How does a binder get a grip on a surface that is greasy in one place and charged right beside it? Nonpolar side chains gain by being buried, while charged and polar ones give up their water readily only if offered a partner in return. Our target, a bacterial addiction module antitoxin, poses this problem across a site made of strands, loops and part of a helix. Our binder is a nanobody.

The target sequence: MAWKIDYTDTALKQLRGLDKPVARRILDYLDGRVAGSGDPRSAGKALTGPLGGLWRYRVGDYRVVCDIQEGVMRVLVVQIGNRRELYR

The starting nanobody: QVQLQESGGGLVQPGGSLRLSCAASGFIDDDTVIYWVRQAPEKGLEWVSTIEWGDGSAYYKDSVKGRFTVSRDNAKNTLYLQMNSLKPEDAAQYYCARFDFDDPGDAYRGQGTQVTVSS

The two are predicted to dock like this:
């Protein structure tokens, strides 16, 4: 059984809001480095504090917050954003 | 700094309802995603729902879908978690939190609010 990448409606909306080259880069990373590696935890970092149990990947300036569900071999993308998304 | 403050917890019977509040003390931009998470005494943290601040788009984990609803009151800068058909396994400390993209690995939350479900 292979790892599957799934997306929340929020994450899909966030992907559609990105420049197309950036969105493709994130999709390629998730399909290749995450799902294709056979071990989603071989890259990225566990979150701590109140979002503990979630996982975070870095793709350029972007962060991809995921819920890794080992029992069903599924990586659910919950949120995508970058450090410069804040309105200032 | 934006801070989040949870309230509305209490004791309910199985099948009962409760509404939690998450009040924000500052500006929150429309792209912010707020998580509702919970922690039972013998379990780790579990996210149960998300909501986008701007348009109110929400996502629910299967364990609560159909029973929990997140909503937003922009005038009060507050989110709500409406919990219906409560079960004993829903008993937990509930938090609202957000991921901080500028300080990776950290999230902002309040002190939480306790939900107890007992007969």
């Amino acid at each position: 059984m292979a790892w599957k990448i799934d997306y929340t409606d929020t994450a899909l909306k966030q992907l559609r809001g990105l420049d197309k080259p950036v969105a493709r880069r994130i999709l390629d990373y998730l399909d290749g480095r995450v799902a294709g590696s056979g071990d989603p935890r071989s890259a990225g970092k566990a979150l701590t504090g109140p979002l503990g149990g979630l996982w975070r990947y870095r793709v350029g300036d972007y962060r991809v917050v995921c819920d890794i569900q080992e029992g069903v071999m599924r990586v659910l993308v919950v949120q995508i954003g970058n450090r410069r998304e804040l309105y200032r | 700094q934006v801070q989040l403050q949870e309230s509305g917890g209490g004791l309910v019977q199985p099948g009962g309802s409760l509404r939690l509040s998450c009040a924000a003390s500052g500006f929150i931009d429309d792209d912010t995603v707020i998580y509702w998470v919970r922690q039972a005494p013998e379990k780790g943290l579990e996210w149960v729902s998300t909501i986008e601040w701007g348009d109110g788009s929400a996502y629910y984990k299967d364990s609560v879908k159909g029973r929990f609803t997140v909503s937003r009151d922009n005038a009060k800068n507050t989110l709500y978690l409406q919990m219906n058909s409560l079960k004993p396994e829903d008993a937990a400390q509930y938090y609202c939190a957000r991921f901080d993209f500028d300080d990776p690995g950290d999230a902002y939350r309040g002190q939480g609010t306790q939900v107890t479900v007992s007969s």

Residues are numbered sequentially along each chain, not by an antibody scheme. Every structure and binding effect here is computed, and none is measured. Each step makes one or two swaps in the working design, meaning the best variant so far.

Would trading the starting nanobody for the D102S+P104D variant improve our hit against the target? Yes, a large improvement is predicted. Both swaps lie in CDR3, the third binding loop. The binder's Pro104 only grazes the target's Arg56 and Arg58, whereas Asp104 forms salt bridges with both and with Arg63. Position 102 stays at the fringe, near the target's Arg83. Placing a carboxylate among arginines is the likely explanation, although the pair shares the credit. Both swaps enter the working design.

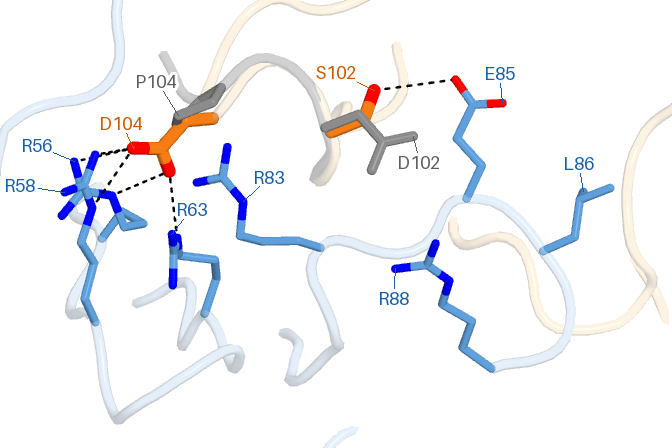
D102S+P104D near the target's Arg56, Arg58, Arg63 and Arg83, with old side chains gray, new ones orange and target residues blue. The close-ups each come from a single predicted structure, whose polar contacts are dashed; a bond that most other predictions lack is treated as absent in the text.

If we introduce D31G in CDR1, should we expect the binder to improve? No, expect no meaningful change. Neither aspartate nor glycine here keeps a lasting contact with the target. Elsewhere, the binder's Glu52 lets go of the target's Thr10 at no evident cost. We keep Asp31.

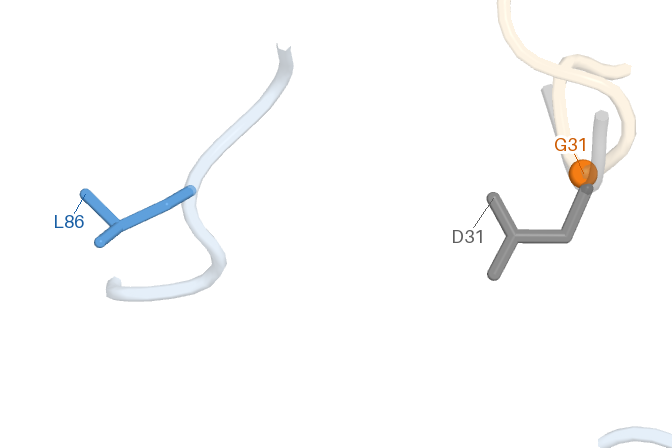
D31G, drawn with the target's Leu86.

How would you rate F99V+F101I in CDR3? Most likely harmful, with a large predicted loss. The binder's Phe99 rests against the target's Leu47, Leu51, Arg63 and Val65, but valine reaches only Leu51. Ile101 picks up the target's Val65 while losing Ile80 and Asn82. Both replacements are still hydrophobic, which suggests that the size and flat shape of one or both rings matter. The working design stands.

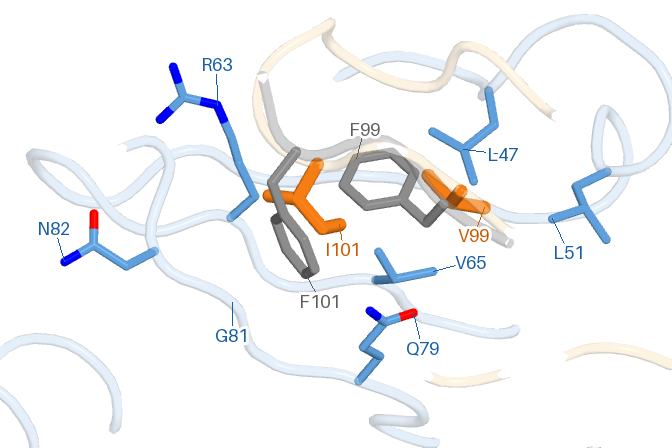
F99V+F101I among the target's Leu47, Leu51, Arg63, Val65, Gln79 and Asn82.

Does E52S+A107D improve binding to the target? No, the prediction is roughly neutral. In CDR2, the binder's Glu52 has a hydrogen bond to the target's Thr10 and a salt bridge to Lys13, and the shorter serine makes neither. In CDR3, Ala107 sits against the target's Pro50 and Leu51, while aspartate merely skims Pro50. The contacts do not explain why these losses cost so little. Neither swap is kept.

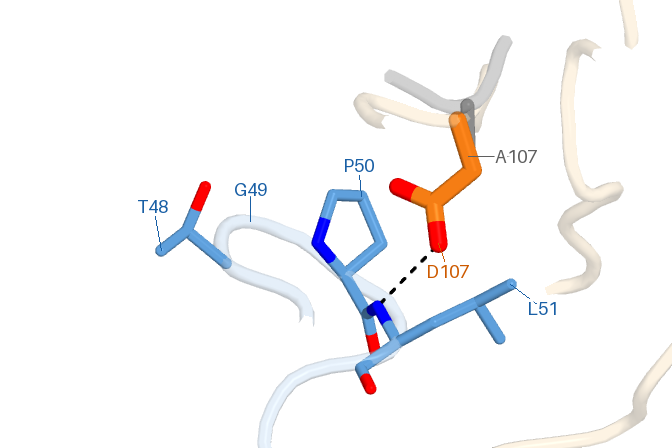
A107D beside the target's Thr48, Gly49, Pro50 and Leu51.

Does F99Y hurt binding? No, it is predicted to help. Tyrosine preserves the ring and its contacts with the target's Leu47, Arg63 and Val65, though not Leu51. Its surroundings also shift: the binder's Tyr95 and Tyr108 settle against the target's Pro50 as Ala107 and Arg109 withdraw. The added hydroxyl shows no hydrogen bond to the target, so the gain may come from this repacking. Tyr99 joins the working design.

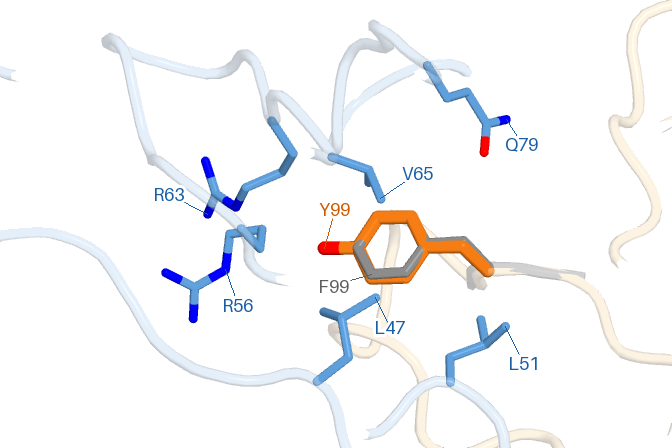
F99Y with the target's Leu47, Leu51, Arg63 and Val65.

If D29S+Y59N were the only difference from the working design, would binding remain the same? No, it is expected to increase. Position 29 in CDR1 has no stable partner before or after. In CDR2, Tyr59 leans on the target's Thr8 and Leu76; asparagine keeps Thr8 and hydrogen bonds to Thr10 and the backbone of Asp9. A small amide plausibly suits this polar patch, though neither swap is tested alone. The binder's Asp62 also gains a salt bridge to the target's Arg74, while its Asp104 loses the one to Arg58. We carry both swaps forward.

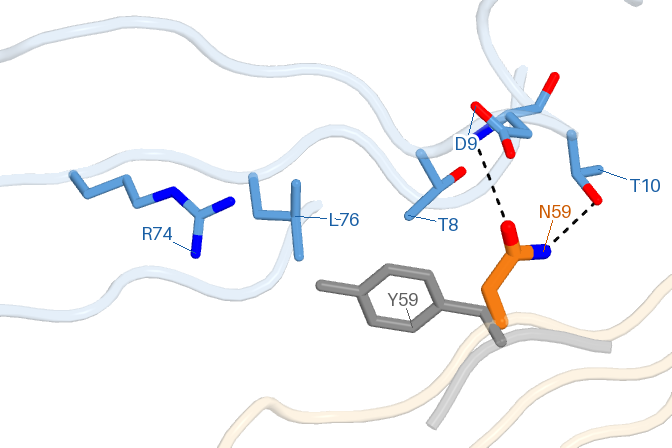
Y59N alongside the target's Thr8, Asp9, Thr10, Arg74 and Leu76.

Would moving to the Y35V+S102T variant give us a better binder? No, a large setback is predicted. The binder's Tyr35, in CDR1, spans the target's Leu51, Leu54, Val78 and Gln79, and hydrogen bonds to that glutamine. Valine retains only Leu51. Thr102 finds a new contact with the target's Tyr87, so the missing ring and hydroxyl at 35 look like the more probable cause. We set the pair aside.

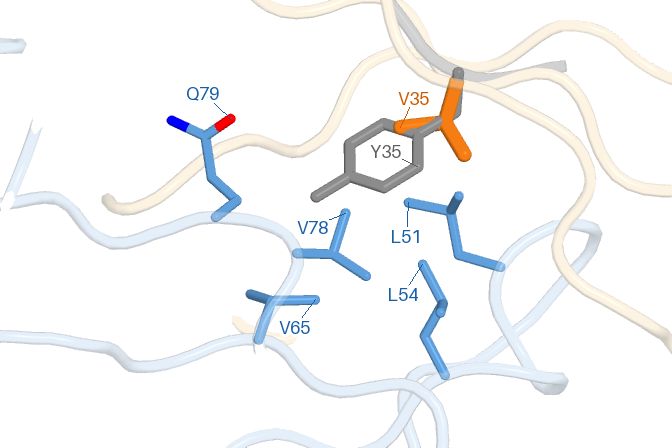
Y35V facing the target's Leu51, Leu54, Val78 and Gln79.

Suppose we introduce D106F in CDR3: should the binder improve? No, expect a decline. Asp106 lightly brushes the target's loop from Thr48 to Leu51, and phenylalanine makes firmer contact with Thr48 alone. Perhaps that leaves much of a bulky, greasy ring without a partner. Asp106 stays.

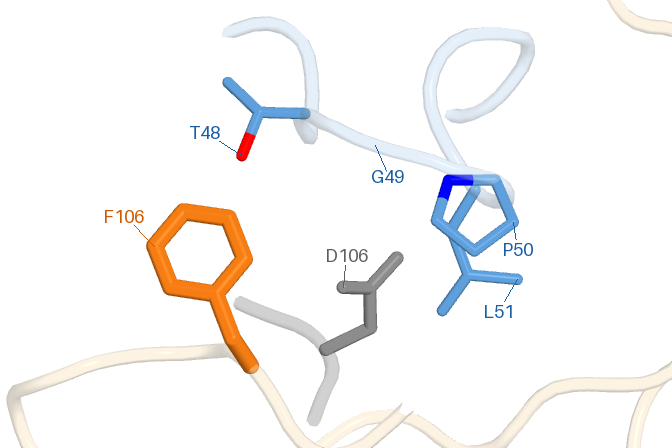
D106F next to the target's Thr48, Gly49, Pro50 and Leu51.

What is your verdict on V33Y+E52Y? Harmful to predicted binding, most likely. In CDR1, Tyr33 keeps valine's contact with the target's Gln79 and adds a hydrogen bond to Gln14. Tyr52, however, holds on to nothing, giving up glutamate's links to the target's Thr10 and Lys13, and the binder's Tyr35 no longer lies against Gln79. This step cannot divide the blame, and we adopt neither swap.

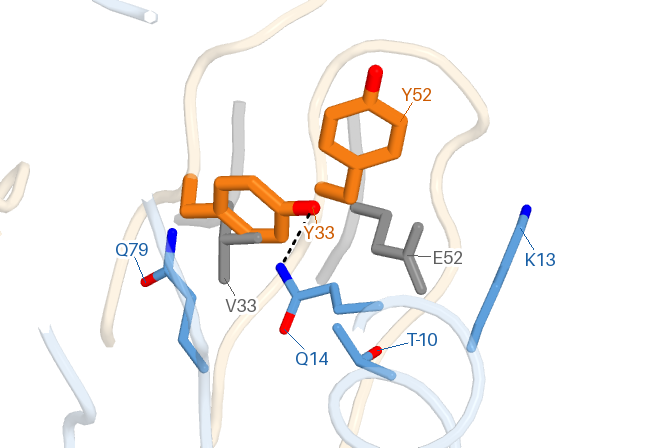
V33Y+E52Y with the target's Thr10, Lys13, Gln14 and Gln79.

Does S102N strengthen binding? No, it computes as roughly neutral. Serine just reaches the target's Arg83, and asparagine makes similarly faint contact with Arg83 and Leu86, as one might expect of small polar residues at the rim. The binder's Asp104 regains its bridge to the target's Arg58 without apparent benefit. Ser102 remains.

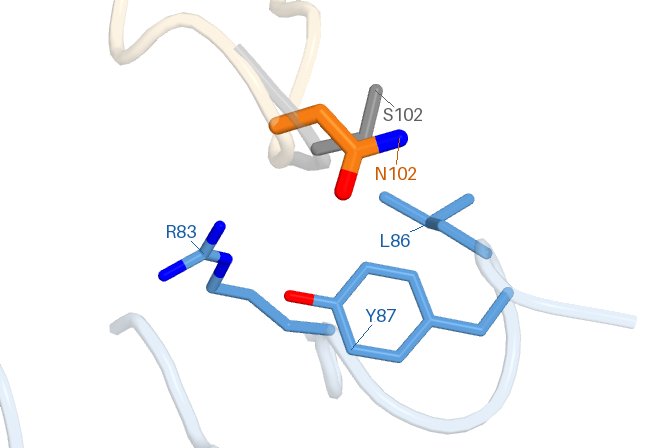
S102N near the target's Arg83, Leu86 and Tyr87.

Does N59Y+D106G hurt the binder? Yes, predicted binding suffers badly. Tyrosine at 59 recovers the target's Leu76 but forfeits the hydrogen bonds to Asp9 and Thr10, and the bridge from the binder's Asp62 to the target's Arg74 goes too. Gly106 loses aspartate's light touch on the target and may loosen CDR3. The result fits a preference for Asn59, though either swap could contribute. The working design is unchanged.

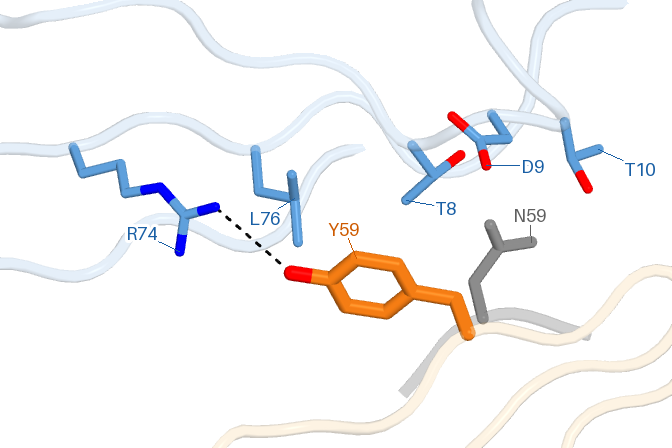
N59Y beside the target's Thr8, Asp9, Thr10, Arg74 and Leu76.

With Y35L+F101T as the only change, would binding stay level? No, it is predicted to decrease. Leu35, like valine before it, reaches only the target's Leu51. The binder's Phe101 covers the target's Arg63 and the strand from Gln79 to Asn82, whereas threonine touches Gly81 and hydrogen bonds to the Asn82 backbone. That bond apparently cannot repay the loss of the aromatic surfaces, and we keep both rings.

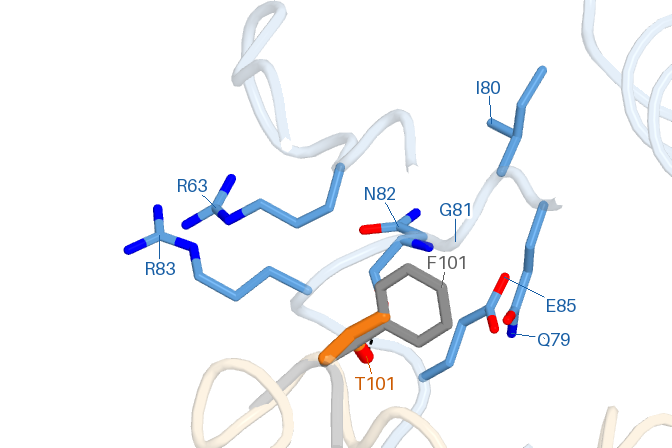
F101T against the target's Arg63, Gln79, Ile80, Gly81 and Asn82.

Would the D106S variant be an advance on the working design? No, it is modelled as a lateral move. Serine trades aspartate's faint contacts along the target's loop for a faint one with Thr48. Set beside D106F, this suggests that the charge at 106 is dispensable and that phenylalanine's bulk or greasiness is the trouble. We stay with Asp106.

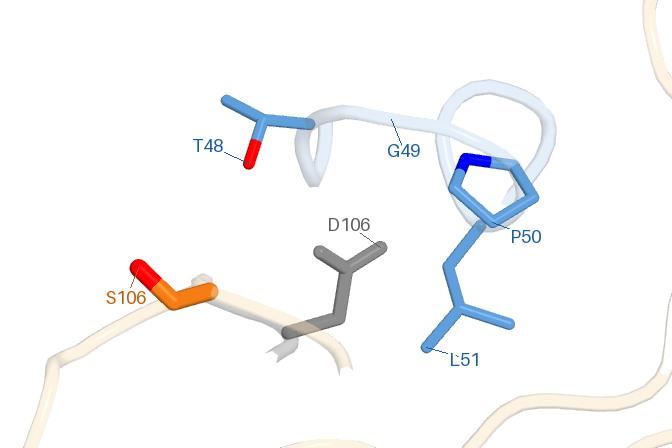
D106S by the target's Thr48, Gly49, Pro50 and Leu51.

If we introduce V33Y by itself, should we expect a gain? No, expect a decline. Valine contacts only the target's Gln79, while tyrosine also presses on Thr10 and hydrogen bonds to Gln14. Meanwhile the binder's Glu52 loses its hold on Thr10. That loss is harmless with D31G, so it is unlikely to be the whole story; the ring may simply crowd this spot. Val33 is retained.

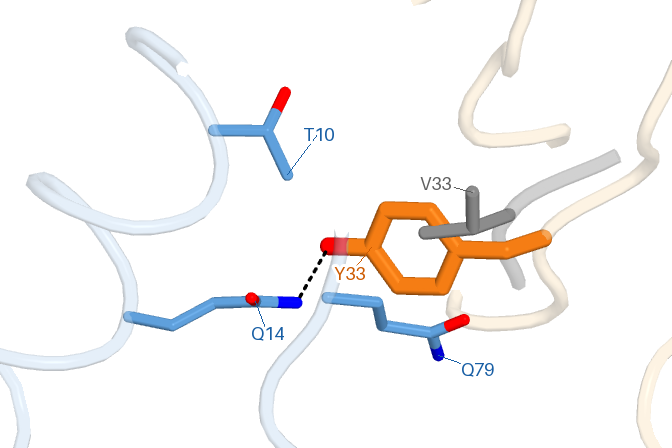
V33Y among the target's Thr10, Gln14 and Gln79.

How should we rate E52R? Most likely harmful, according to the prediction. Arginine finds no lasting partner where glutamate engages the target's Thr10 and Lys13. Since serine gives up the same bonds in a roughly neutral pair, the likelier problem is putting a long, positive side chain near that lysine. Glu52 keeps its place.

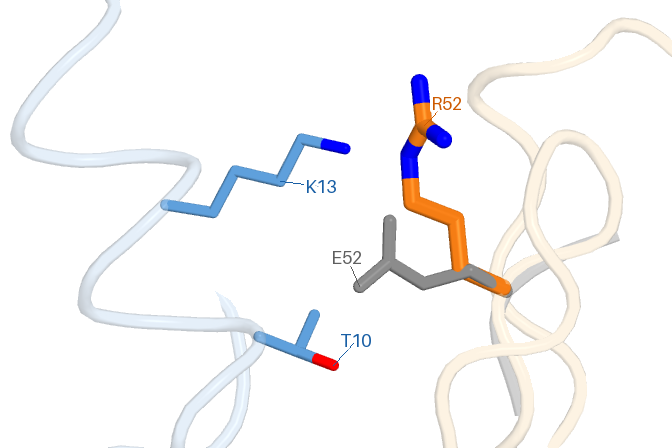
E52R opposite the target's Thr10 and Lys13.

Does N59H+F101Q improve binding? No, it makes computed binding much worse. His59 still meets the target's Thr8 but lacks asparagine's hydrogen bonds to Asp9 and Thr10. Gln101 keeps only the target's Gly81 out of phenylalanine's broad footprint. Two separate patches lose contacts at once, so we cannot say which matters more. Neither swap goes forward.

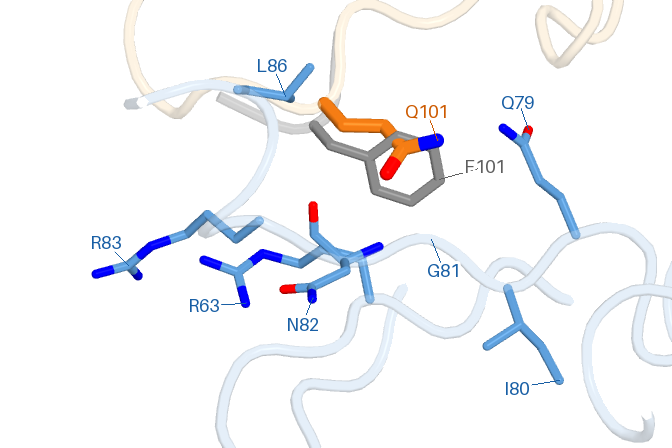
F101Q with the target's Arg63, Gln79, Ile80, Gly81 and Asn82.

Does Y35M+D55Y weaken binding? Yes, the predicted drop is large. Flexible Met35 reaches the target's Leu51, Leu54 and Gln79, but misses Val78 and tyrosine's hydrogen bond. In CDR2, Tyr55 only grazes the target's Lys13, with which Asp55 forms a salt bridge. Lost packing and lost polar pairing may both play a part. We leave the working design as it is.

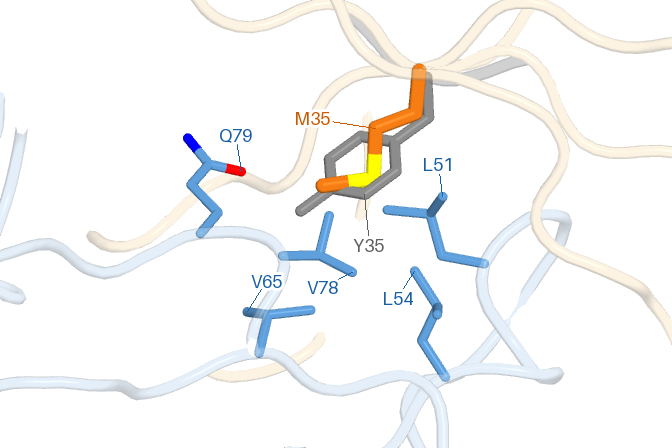
Y35M amid the target's Leu51, Leu54, Val78 and Gln79.

If V33Y+E52S were the only difference, would binding hold steady? No, it is expected to fall. Tyr33 lies against the target's Thr10 and Gln79, while Ser52 loses glutamate's contacts with Thr10 and Lys13. Every variant carrying Tyr33 declines, whether position 52 holds glutamate, tyrosine or serine, so shrinking this neighbour does not seem to rescue the ring. We pass on this pair.

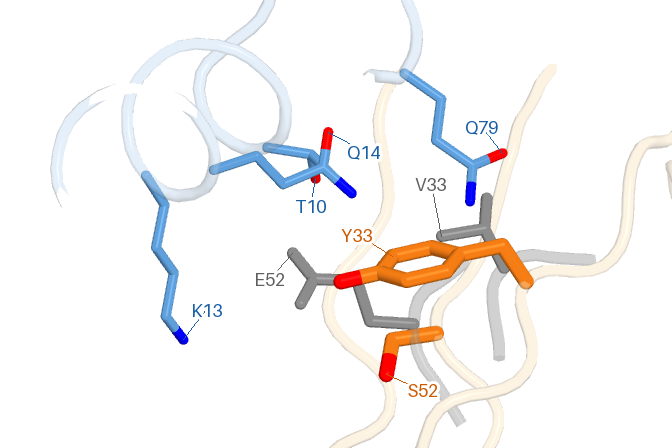
V33Y+E52S near the target's Thr10, Lys13, Gln14 and Gln79.

The best design overall is therefore the one from the sixth step, carrying D29S+Y59N+F99Y+D102S+P104D. It is predicted to bind far better than the start, and its interface is modelled with confidence.

Its sequence: QVQLQESGGGLVQPGGSLRLSCAASGFISDDTVIYWVRQAPEKGLEWVSTIEWGDGSANYKDSVKGRFTVSRDNAKNTLYLQMNSLKPEDAAQYYCARYDFSDDGDAYRGQGTQVTVSS

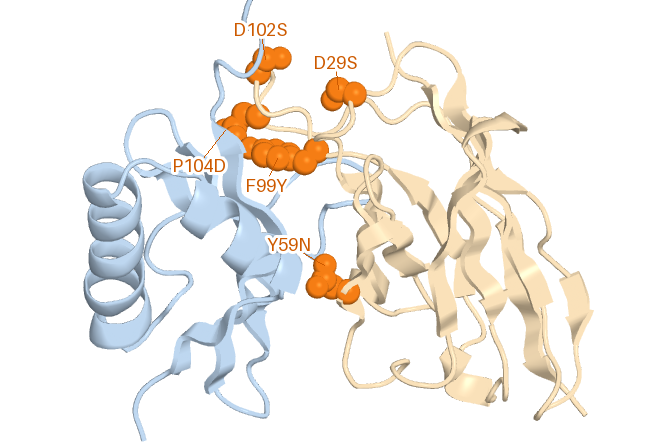
The whole final complex, with the target pale blue, the binder pale orange and the side chains that differ from the start as orange spheres.

So what does this target want from a binder? The predictions favor an aromatic core. The binder's Tyr35 covers the target's Leu51, Leu54 and Val78 while hydrogen bonding to Gln79; its Tyr99, preferred to phenylalanine, meets Leu47 and Val65; and its Phe101 lies across Arg63 and the strand from Gln79 to Asn82. Every variant that gives up one of these rings fares worse, although each also carries a second swap. Around them, the binder's Val37, Leu45, Tyr95 and Tyr108 gather on the target's Pro50, and its Trp47 covers Leu54 and Leu76, contacts that no swap tests directly.

At the polar edges, the predictions favor an acid at binder position 104 facing the target's Arg56 and Arg63, and a small amide at 59 for Asp9 and Thr10, both inferred from paired swaps. The binder's Glu52 and Asp55 answer the target's Lys13, though serine at 52 appears tolerable. Binder positions 31, 102 and 106 allow some choice among small side chains. What the predictions advise against is a bulky ring at 33 or 106, a positive charge at 52, and trading the core aromatics for smaller side chains, even hydrophobic ones.